Nanobody substitutions against a Coprococcus treble clef zinc finger protein

The nanobody covered a largely helical surface on a treble clef zinc finger domain-containing protein from Coprococcus. Two helices offered aromatic and aliphatic side chains, and an adjoining loop offered backbone groups for hydrogen bonding.

Target sequence: MLAGYNDLATTDKNLLSDWDYEQNRIQPTEVSRTSAKRAWWKCRHGHSWSMKINERTILGKGCRICEQEYLSVFPAFALSYYSHIKGLKIELGSDRVLGIPLDTYIPSEQVAIEVNSGSEDMEILKEHLCQQRGIKRIKLPMKTNETEIAYAQRIKAAFQSVHIFITSDTEEDVGTIRNVFENWRNSQ

Starting nanobody: QVQLVESGGGLVQPGGSLRLSCAASGIRLYLLLEGWYRQAPGKQRELVARSLSDGTTDYADSVKGRFTISRDNDKSTVYLQMNSLKPEDTAVYYCNIFGVSRGKLNPAYSWGQGTQVTVSS

This is the structural model for those sequences.
Amino acid sequence: MLAGYNDLATTDKNLLSDWDYEQNRIQPTEVSRTSAKRAWWKCRHGHSWSMKINERTILGKGCRICEQEYLSVFPAFALSYYSHIKGLKIELGSDRVLGIPLDTYIPSEQVAIEVNSGSEDMEILKEHLCQQRGIKRIKLPMKTNETEIAYAQRIKAAFQSVHIFITSDTEEDVGTIRNVFENWRNSQ
Amino acid sequence: QVQLVESGGGLVQPGGSLRLSCAASGIRLYLLLEGWYRQAPGKQRELVARSLSDGTTDYADSVKGRFTISRDNDKSTVYLQMNSLKPEDTAVYYCNIFGVSRGKLNPAYSWGQGTQVTVSS
């Protein structure tokens, strides 16, 4: 490994802002991008973590805390995104039809899509009120360890069940949704 | 719930211009996805222009080169500049916004009530 030639500081300059110079004894000039050595990283939001160099460079992994924050809101972002590209009228968090909020309501289809769960009593009440009004309630929480692509496919299936067909490429959709979220996060 | 107020529609001669505005009221939003749709009498609503916060834009073929979508996040406002207007552009124009509250990850999605654009000789 030769500094200034094939070292991390030369090949992956964009990662140097995350290098924790205070915790690492090894410098970015002393390792290659393919190294399996663990390094300390610190993201722009102040989260610190340990990760192999090649997981950053080859696998593109980042801050786990930032990732979990993103995944916790991915369902709402994805639903809004697909509603937007289809020009679909939806109501987010509206209490108009039940007197209590529904996560996402599609008036044209009388369908509620809910990605969060409340207390047991609230779930019973929502189910009762929806049944009374002829509203189909689709519960669509993101599963533990489910990928964004797999979840987005479940969203598309939910829309298909009410005759809304989304033909866009799911991998491209997920990439766009992440870019939209990152633009918001970077503006905070 | 966010309310959108559209303005800038009206009657114009062919070849003229109009600038539509769509402002979110009640809550300051960072705009993530925004679009303009139109619906002529007896026709289905169609996409006119769409913009995402990453700079991606998409226009209907019939308006490319004539219409420009833009936004002002400080005012939570979306614009549609319409140039070289034709009679076939006559429709009610609706804005649609997806955004997030400033300082809190709380999504908002809303449609405007529409503004009439009429292009007649």

All structures and effects on binding here came from computation, not experiment. Residues are numbered sequentially along each chain, not by an antibody scheme. Each mutant was compared with the parent sequence, the best design up to that point, and every substitution was in the binder.

The first mutant had asparagine in place of Leu33 and isoleucine in place of Val100, and was predicted to bind more weakly than the parent sequence. Leu33 in CDR1 had rested on the target's Tyr81 and His84, and Val100 in CDR3 on its Phe77 and Trp184. The mutant could not be placed reliably, but a polar amide probably suited those rings less than leucine did.

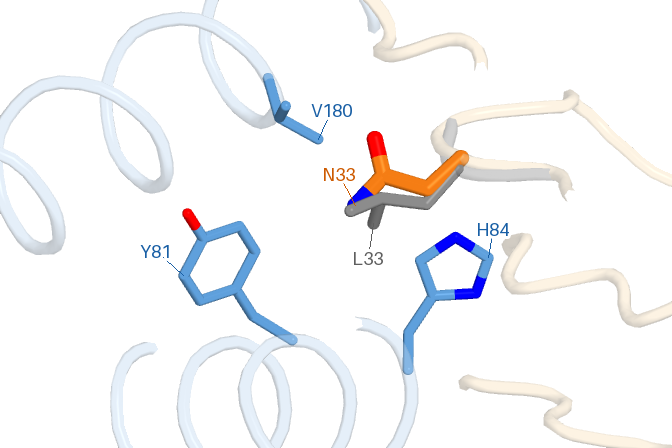
Asparagine in place of Leu33, overlaid on the earlier pose near target Tyr81 and His84, with the old side chain gray, the new one orange and target residues blue. The close-ups each come from a single predicted structure, whose polar contacts are dashed; some don't hold up in repeat predictions, and the text doesn't count them.

With isoleucine in place of Leu105 and phenylalanine in place of Tyr109, the predicted effect on binding was negative. In CDR3, Leu105 had lain against the target's Val73, Phe77, Phe181 and Trp184, while Tyr109 hydrogen-bonded to the target backbone at Ser83 and Leu88. No dependable pose emerged, though altered branching or the missing hydroxyl may have mattered.

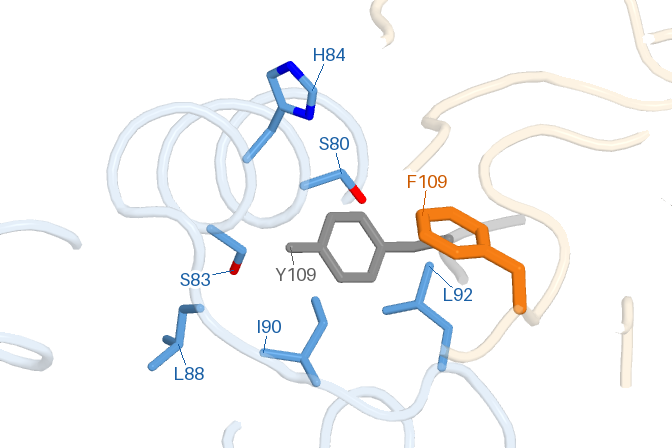
Phenylalanine in place of Tyr109, overlaid on the earlier pose near target Ser83, His84 and Leu88.

The mutant with glutamate in place of Asn96 and alanine in place of Phe98 showed poorer predicted binding. These CDR3 residues had supplied a hydrogen bond to the target's His84 and a ring against its Phe77 and Ser80, respectively. The new pose was uncertain, but alanine could hardly have filled the ring's space.

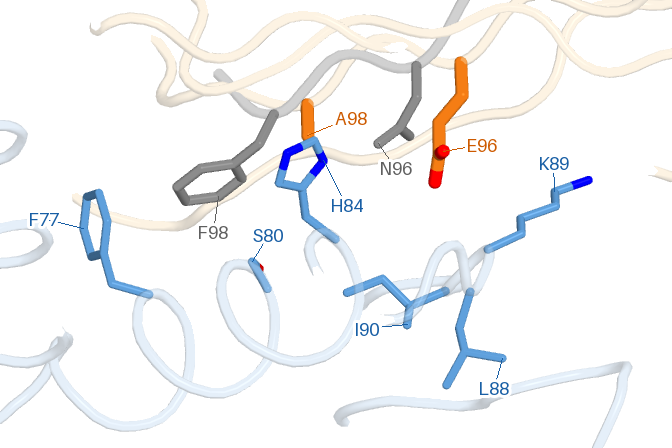
Glutamate in place of Asn96 and alanine in place of Phe98, with target Phe77, Ser80 and His84.

Alanine in place of Gly103 and glycine in place of Pro107 gave a binder expected to be weaker than the parent sequence. The backbone of Gly103 had hydrogen-bonded to the target's Gln188, while Pro107 only grazed the target. The binding geometry was unresolved; both substitutions change backbone freedom and may have reshaped CDR3.

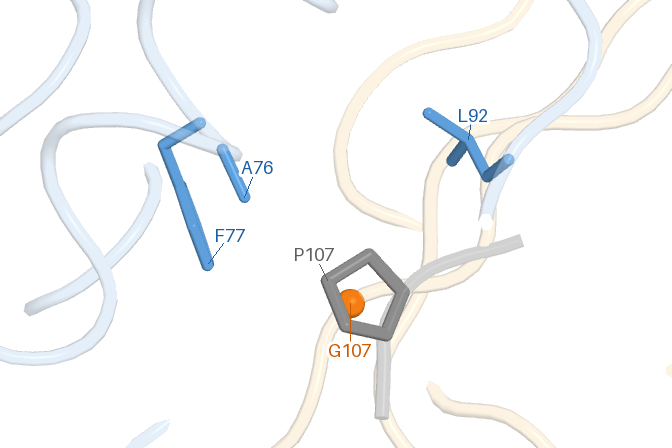
Glycine in place of Pro107, with target Ala76, Phe77 and Leu92.

For histidine in place of Tyr30 and leucine in place of Pro107, the computed effect on binding was negative. Tyr30 in CDR1 had covered the target's Asn183, Trp184 and Ser187. Histidine offers a smaller ring, but without a trustworthy pose neither substitution could be blamed.

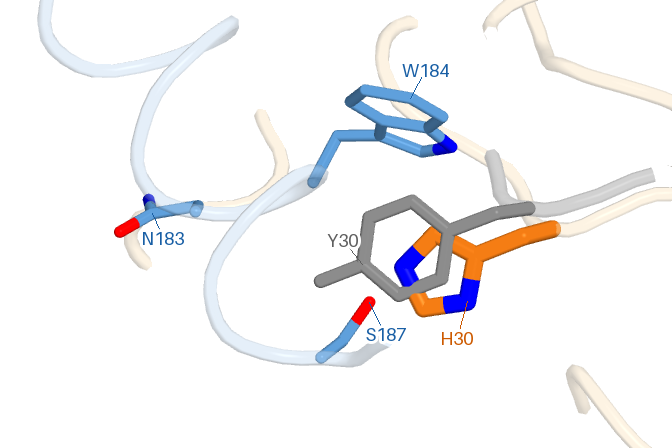
Histidine in place of Tyr30, with target Asn183, Trp184 and Ser187.

The mutant carrying phenylalanine in place of Leu32 and lysine in place of Tyr109 showed poorer modelled binding. Leu32 in CDR1 had sat against the target's Phe77, Val180 and Trp184, and Tyr109 against its Ser83, His84, Ile90 and Leu92. Placement was unreliable, though crowding at the first site or charge at the second could have hurt.

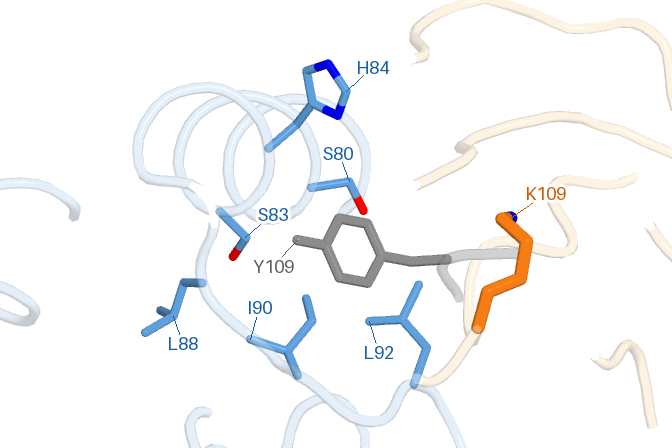
Lysine in place of Tyr109, overlaid on the earlier pose near target His84, Ile90 and Leu92.

With glutamine in place of Asn96 and isoleucine in place of Phe98, the binder was predicted to hold more weakly than the parent sequence. No clear pose was found. The pair remained polar and hydrophobic, so side-chain length and shape perhaps mattered beside the target's His84 and Phe77.

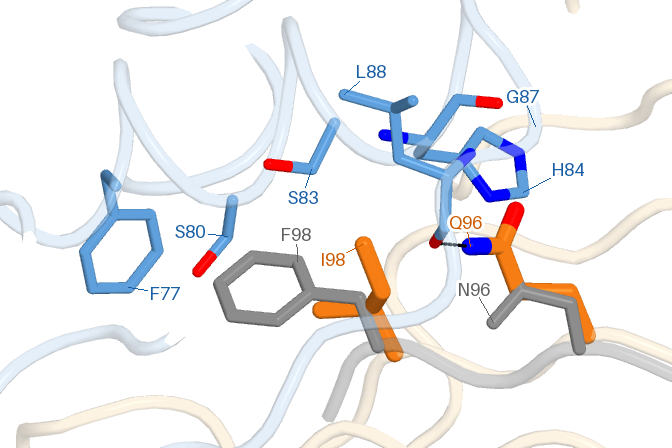
Glutamine in place of Asn96 and isoleucine in place of Phe98, with target Phe77, Ser80 and His84.

The predicted effect of tryptophan in place of Tyr30 and serine in place of Glu34 was positive. Trp30 kept tyrosine's contact with the target's Trp184 and Ser187 and hydrogen-bonded to its Asn183, which the binder's Ser53 now also leaned against. Ser34 in CDR1, like the glutamate, only brushed the target's His84. The new bond or the removed charge could have helped, and this mutant became the parent sequence.

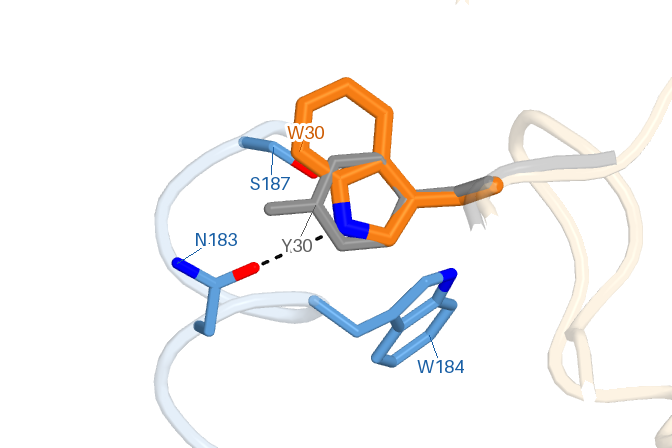
Tryptophan in place of Tyr30, with target Asn183, Trp184 and Ser187.

The mutant with tyrosine in place of Trp30 and isoleucine in place of Leu52 showed much better predicted binding. Tyr30 regained its original contacts, giving up the hydrogen bond. In CDR2, Ile52 settled against the target's Thr176, which leucine had only skimmed, while the binder's Leu32 lost contact with target Trp184. These shifts hardly explained so large a gain, but Trp30 was evidently dispensable. The new parent sequence differed from the start only by Ser34 and Ile52.

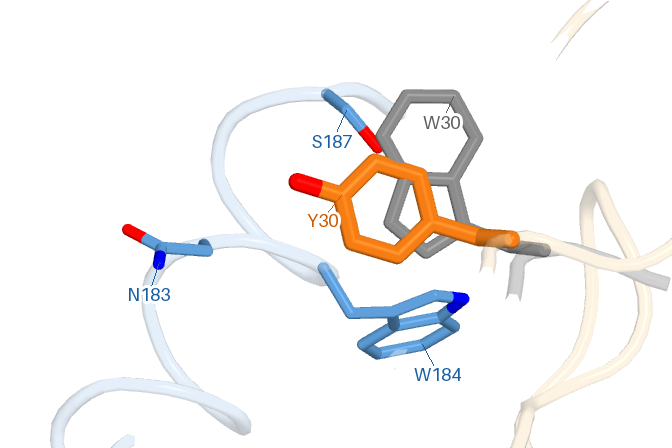
Tyrosine in place of Trp30, with target Asn183, Trp184 and Ser187.

Glycine in place of Val100 and phenylalanine in place of Pro107 produced a binder computed to be weaker than the parent sequence. Phe107 reached the target's Val73, Phe77 and Trp184, but Gly100 gave up nearly all of valine's contact with the latter two. The binder's Leu105 also left target Phe77, and its Tyr109 lost the bond to target Ser83. The added ring apparently did not offset these losses.

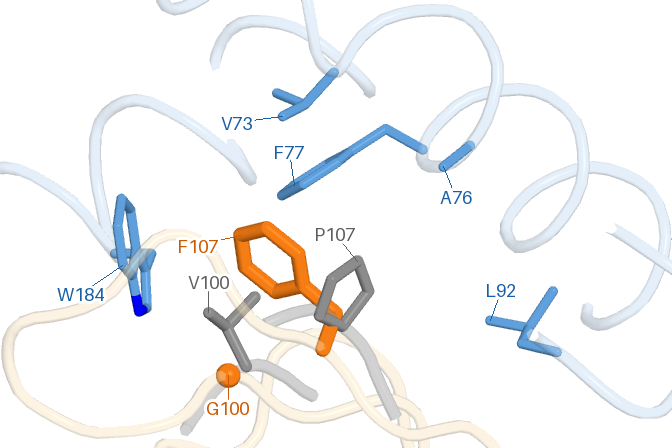
Glycine in place of Val100 and phenylalanine in place of Pro107, with target Val73, Phe77 and Trp184.

With tyrosine in place of Gly35 and asparagine in place of Gly103, the modelled effect on binding was strongly negative. The binder adopted a different pose, with Tyr35 in CDR1 hydrogen-bonded to the target's Glu69 and position 103 no longer bonded to its Gln188. Gly35 had lain close to target His84, where there may have been no room for a ring.

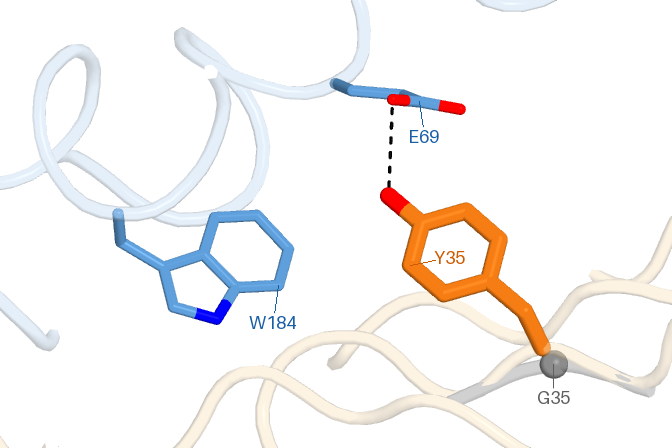
Tyrosine in place of Gly35, with the old binder overlaid on the new pose and target Glu69 and Trp184 drawn.

The mutant with alanine in place of both Arg102 and Gly103 showed much poorer predicted binding. Arg102 had made only glancing contact with the target's Ser187 and Gln188, and no reliable pose resulted. Every mutant lacking Gly103 had fared worse, suggesting that CDR3 benefited from its flexibility, although it was never changed alone.

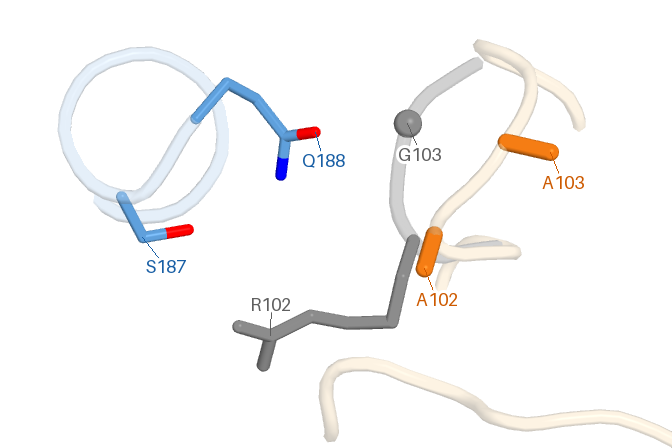
Alanine in place of Arg102 and Gly103, with target Ser187 and Gln188.

Phenylalanine in place of Pro107 and isoleucine in place of Ala108 gave a binder predicted to be stronger than the parent sequence. Phe107 lay against the target's Ala76 and Phe77, while Ile108, like alanine, scarcely reached its Leu92. The binder's Phe98 gained contact with target Tyr81, and the backbone of its Asn96 bonded to target His84, although Tyr30 and Ser53 lost some contact around target Asn183. The ring plausibly extended the hydrophobic interface, this time with Val100 intact, but its share was not isolated. Both substitutions were carried forward.

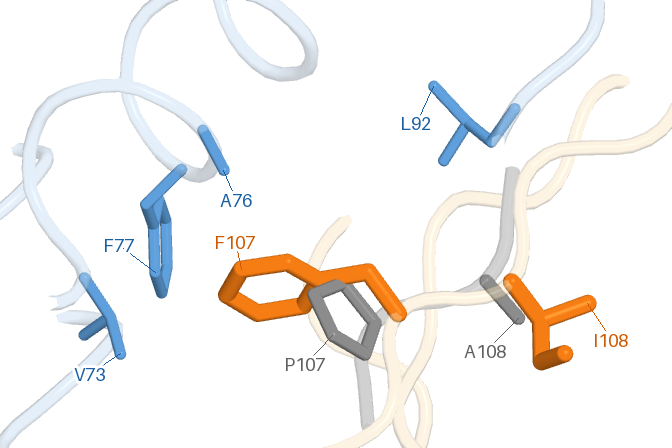
Phenylalanine in place of Pro107 and isoleucine in place of Ala108, with target Ala76, Phe77 and Leu92.

The computed effect of valine in place of Ser53 and proline in place of Ser101 was strongly negative. In CDR2, Val53 traded serine's backbone hydrogen bond to the target's Asn183 for packing against that residue and Val180. The binder's Phe98 also left target Tyr81. Position 101 had no steady contact either way, though proline may have constrained CDR3.

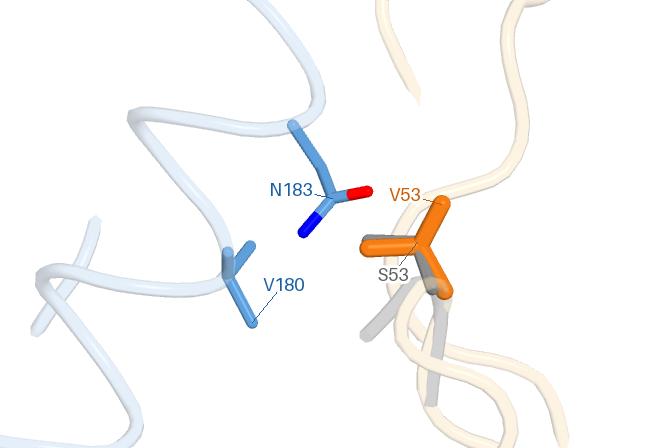
Valine in place of Ser53, with target Val180 and Asn183.

The mutant with valine in place of Ser53 and serine in place of Lys104 showed much poorer expected binding. Val53 made the same trade, and position 104 stayed marginal beside the target's Trp184. Despite new hydrogen bonds to target Asn179 and Asn183, the binder's Asn96 lost its hold on target His84. Valine, common to both mutants, was the likeliest cause.

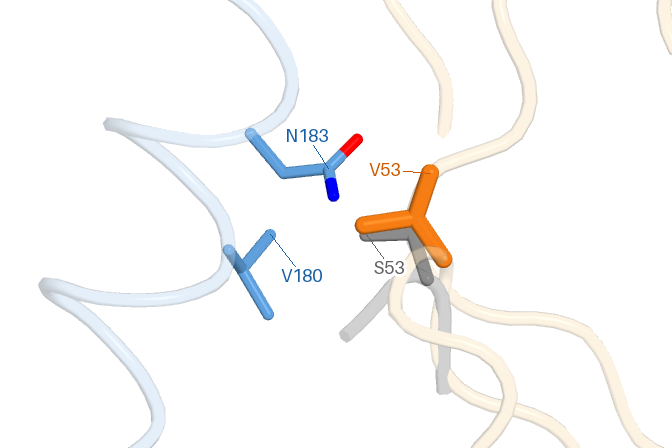
Valine in place of Ser53, beside target Val180 and Asn183.

With tyrosine in place of Leu105 and tryptophan in place of Tyr109, the binder was predicted to be far weaker than the parent sequence. Leu105 had nestled against the target's Val73, Phe181 and Trp184, and Tyr109 had bonded to its backbone at Ser83, His84 and Leu88. The mutant had no credible pose; either larger side chain may have overfilled its site.

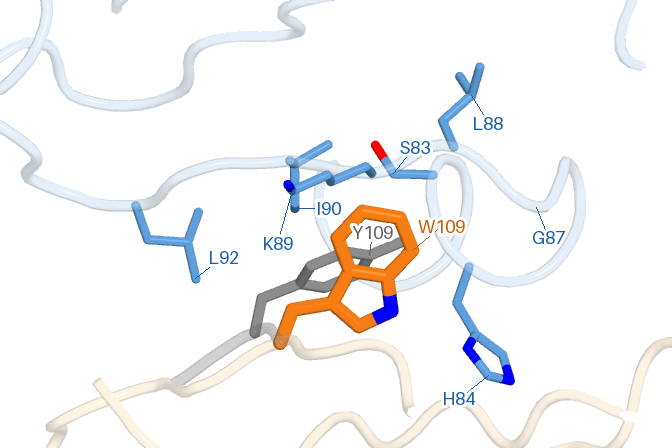
Tryptophan in place of Tyr109, with target Ser83, His84, Leu88 and Ile90.

For leucine in place of Ser53 and lysine in place of Asn96, the predicted effect on binding was strongly negative. The pose changed: Leu53 met the target's Asn116 instead of Asn183, and Lys96 left target His84 for a salt bridge with Glu69. That charge pair apparently could not replace the original interface.

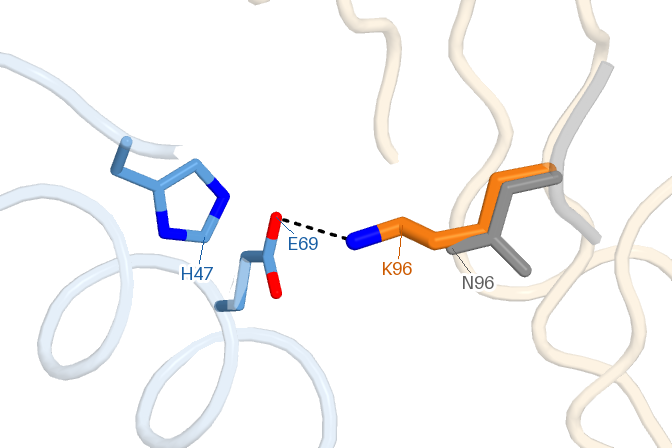
Lysine in place of Asn96, with the old binder overlaid on the new pose and target His47 and Glu69 drawn.

The best design carried Ser34, Ile52, Phe107 and Ile108. It was predicted to bind far better than the start, with a confidently modelled interface.

Final nanobody: QVQLVESGGGLVQPGGSLRLSCAASGIRLYLLLSGWYRQAPGKQRELVARSISDGTTDYADSVKGRFTISRDNDKSTVYLQMNSLKPEDTAVYYCNIFGVSRGKLNFIYSWGQGTQVTVSS

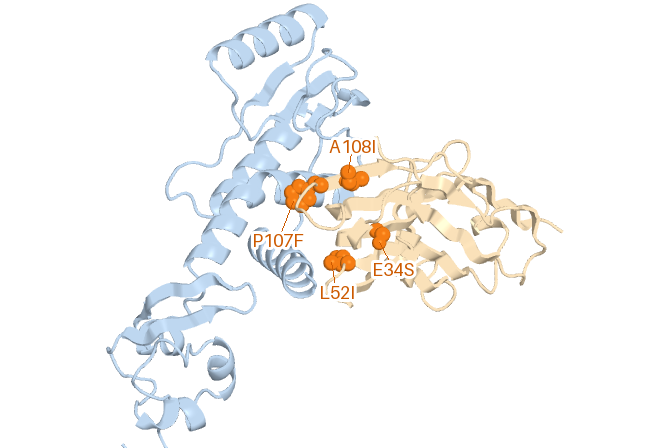
The final complex, with the target pale blue, the binder pale orange and side chains that differ from the start as orange spheres.

The predictions favored hydrophobic cover for the target's helices, especially Phe77 and Trp184. On the binder, that meant aliphatic Leu32, Val100 and Leu105 together with aromatic Tyr30, Phe98 and Phe107. Around the target's His84 and the following loop, they favored Leu33 for packing, short polar Asn96, and Tyr109 for both its ring and its hydrogen bonds. The binder's Tyr37, Arg50 and Trp111, never varied, also bonded to target backbone there.

The predictions also favored keeping Ser34 and Ile52 together, Ile108 alongside Phe107, small Ser53, and glycine at binder positions 35 and 103. They argued against aliphatic bulk at 53, longer or charged residues at 96, removing the side chain at 100, and even conservative changes at 98, 105 and 109. Because substitutions always came in pairs, these preferences remained inferences.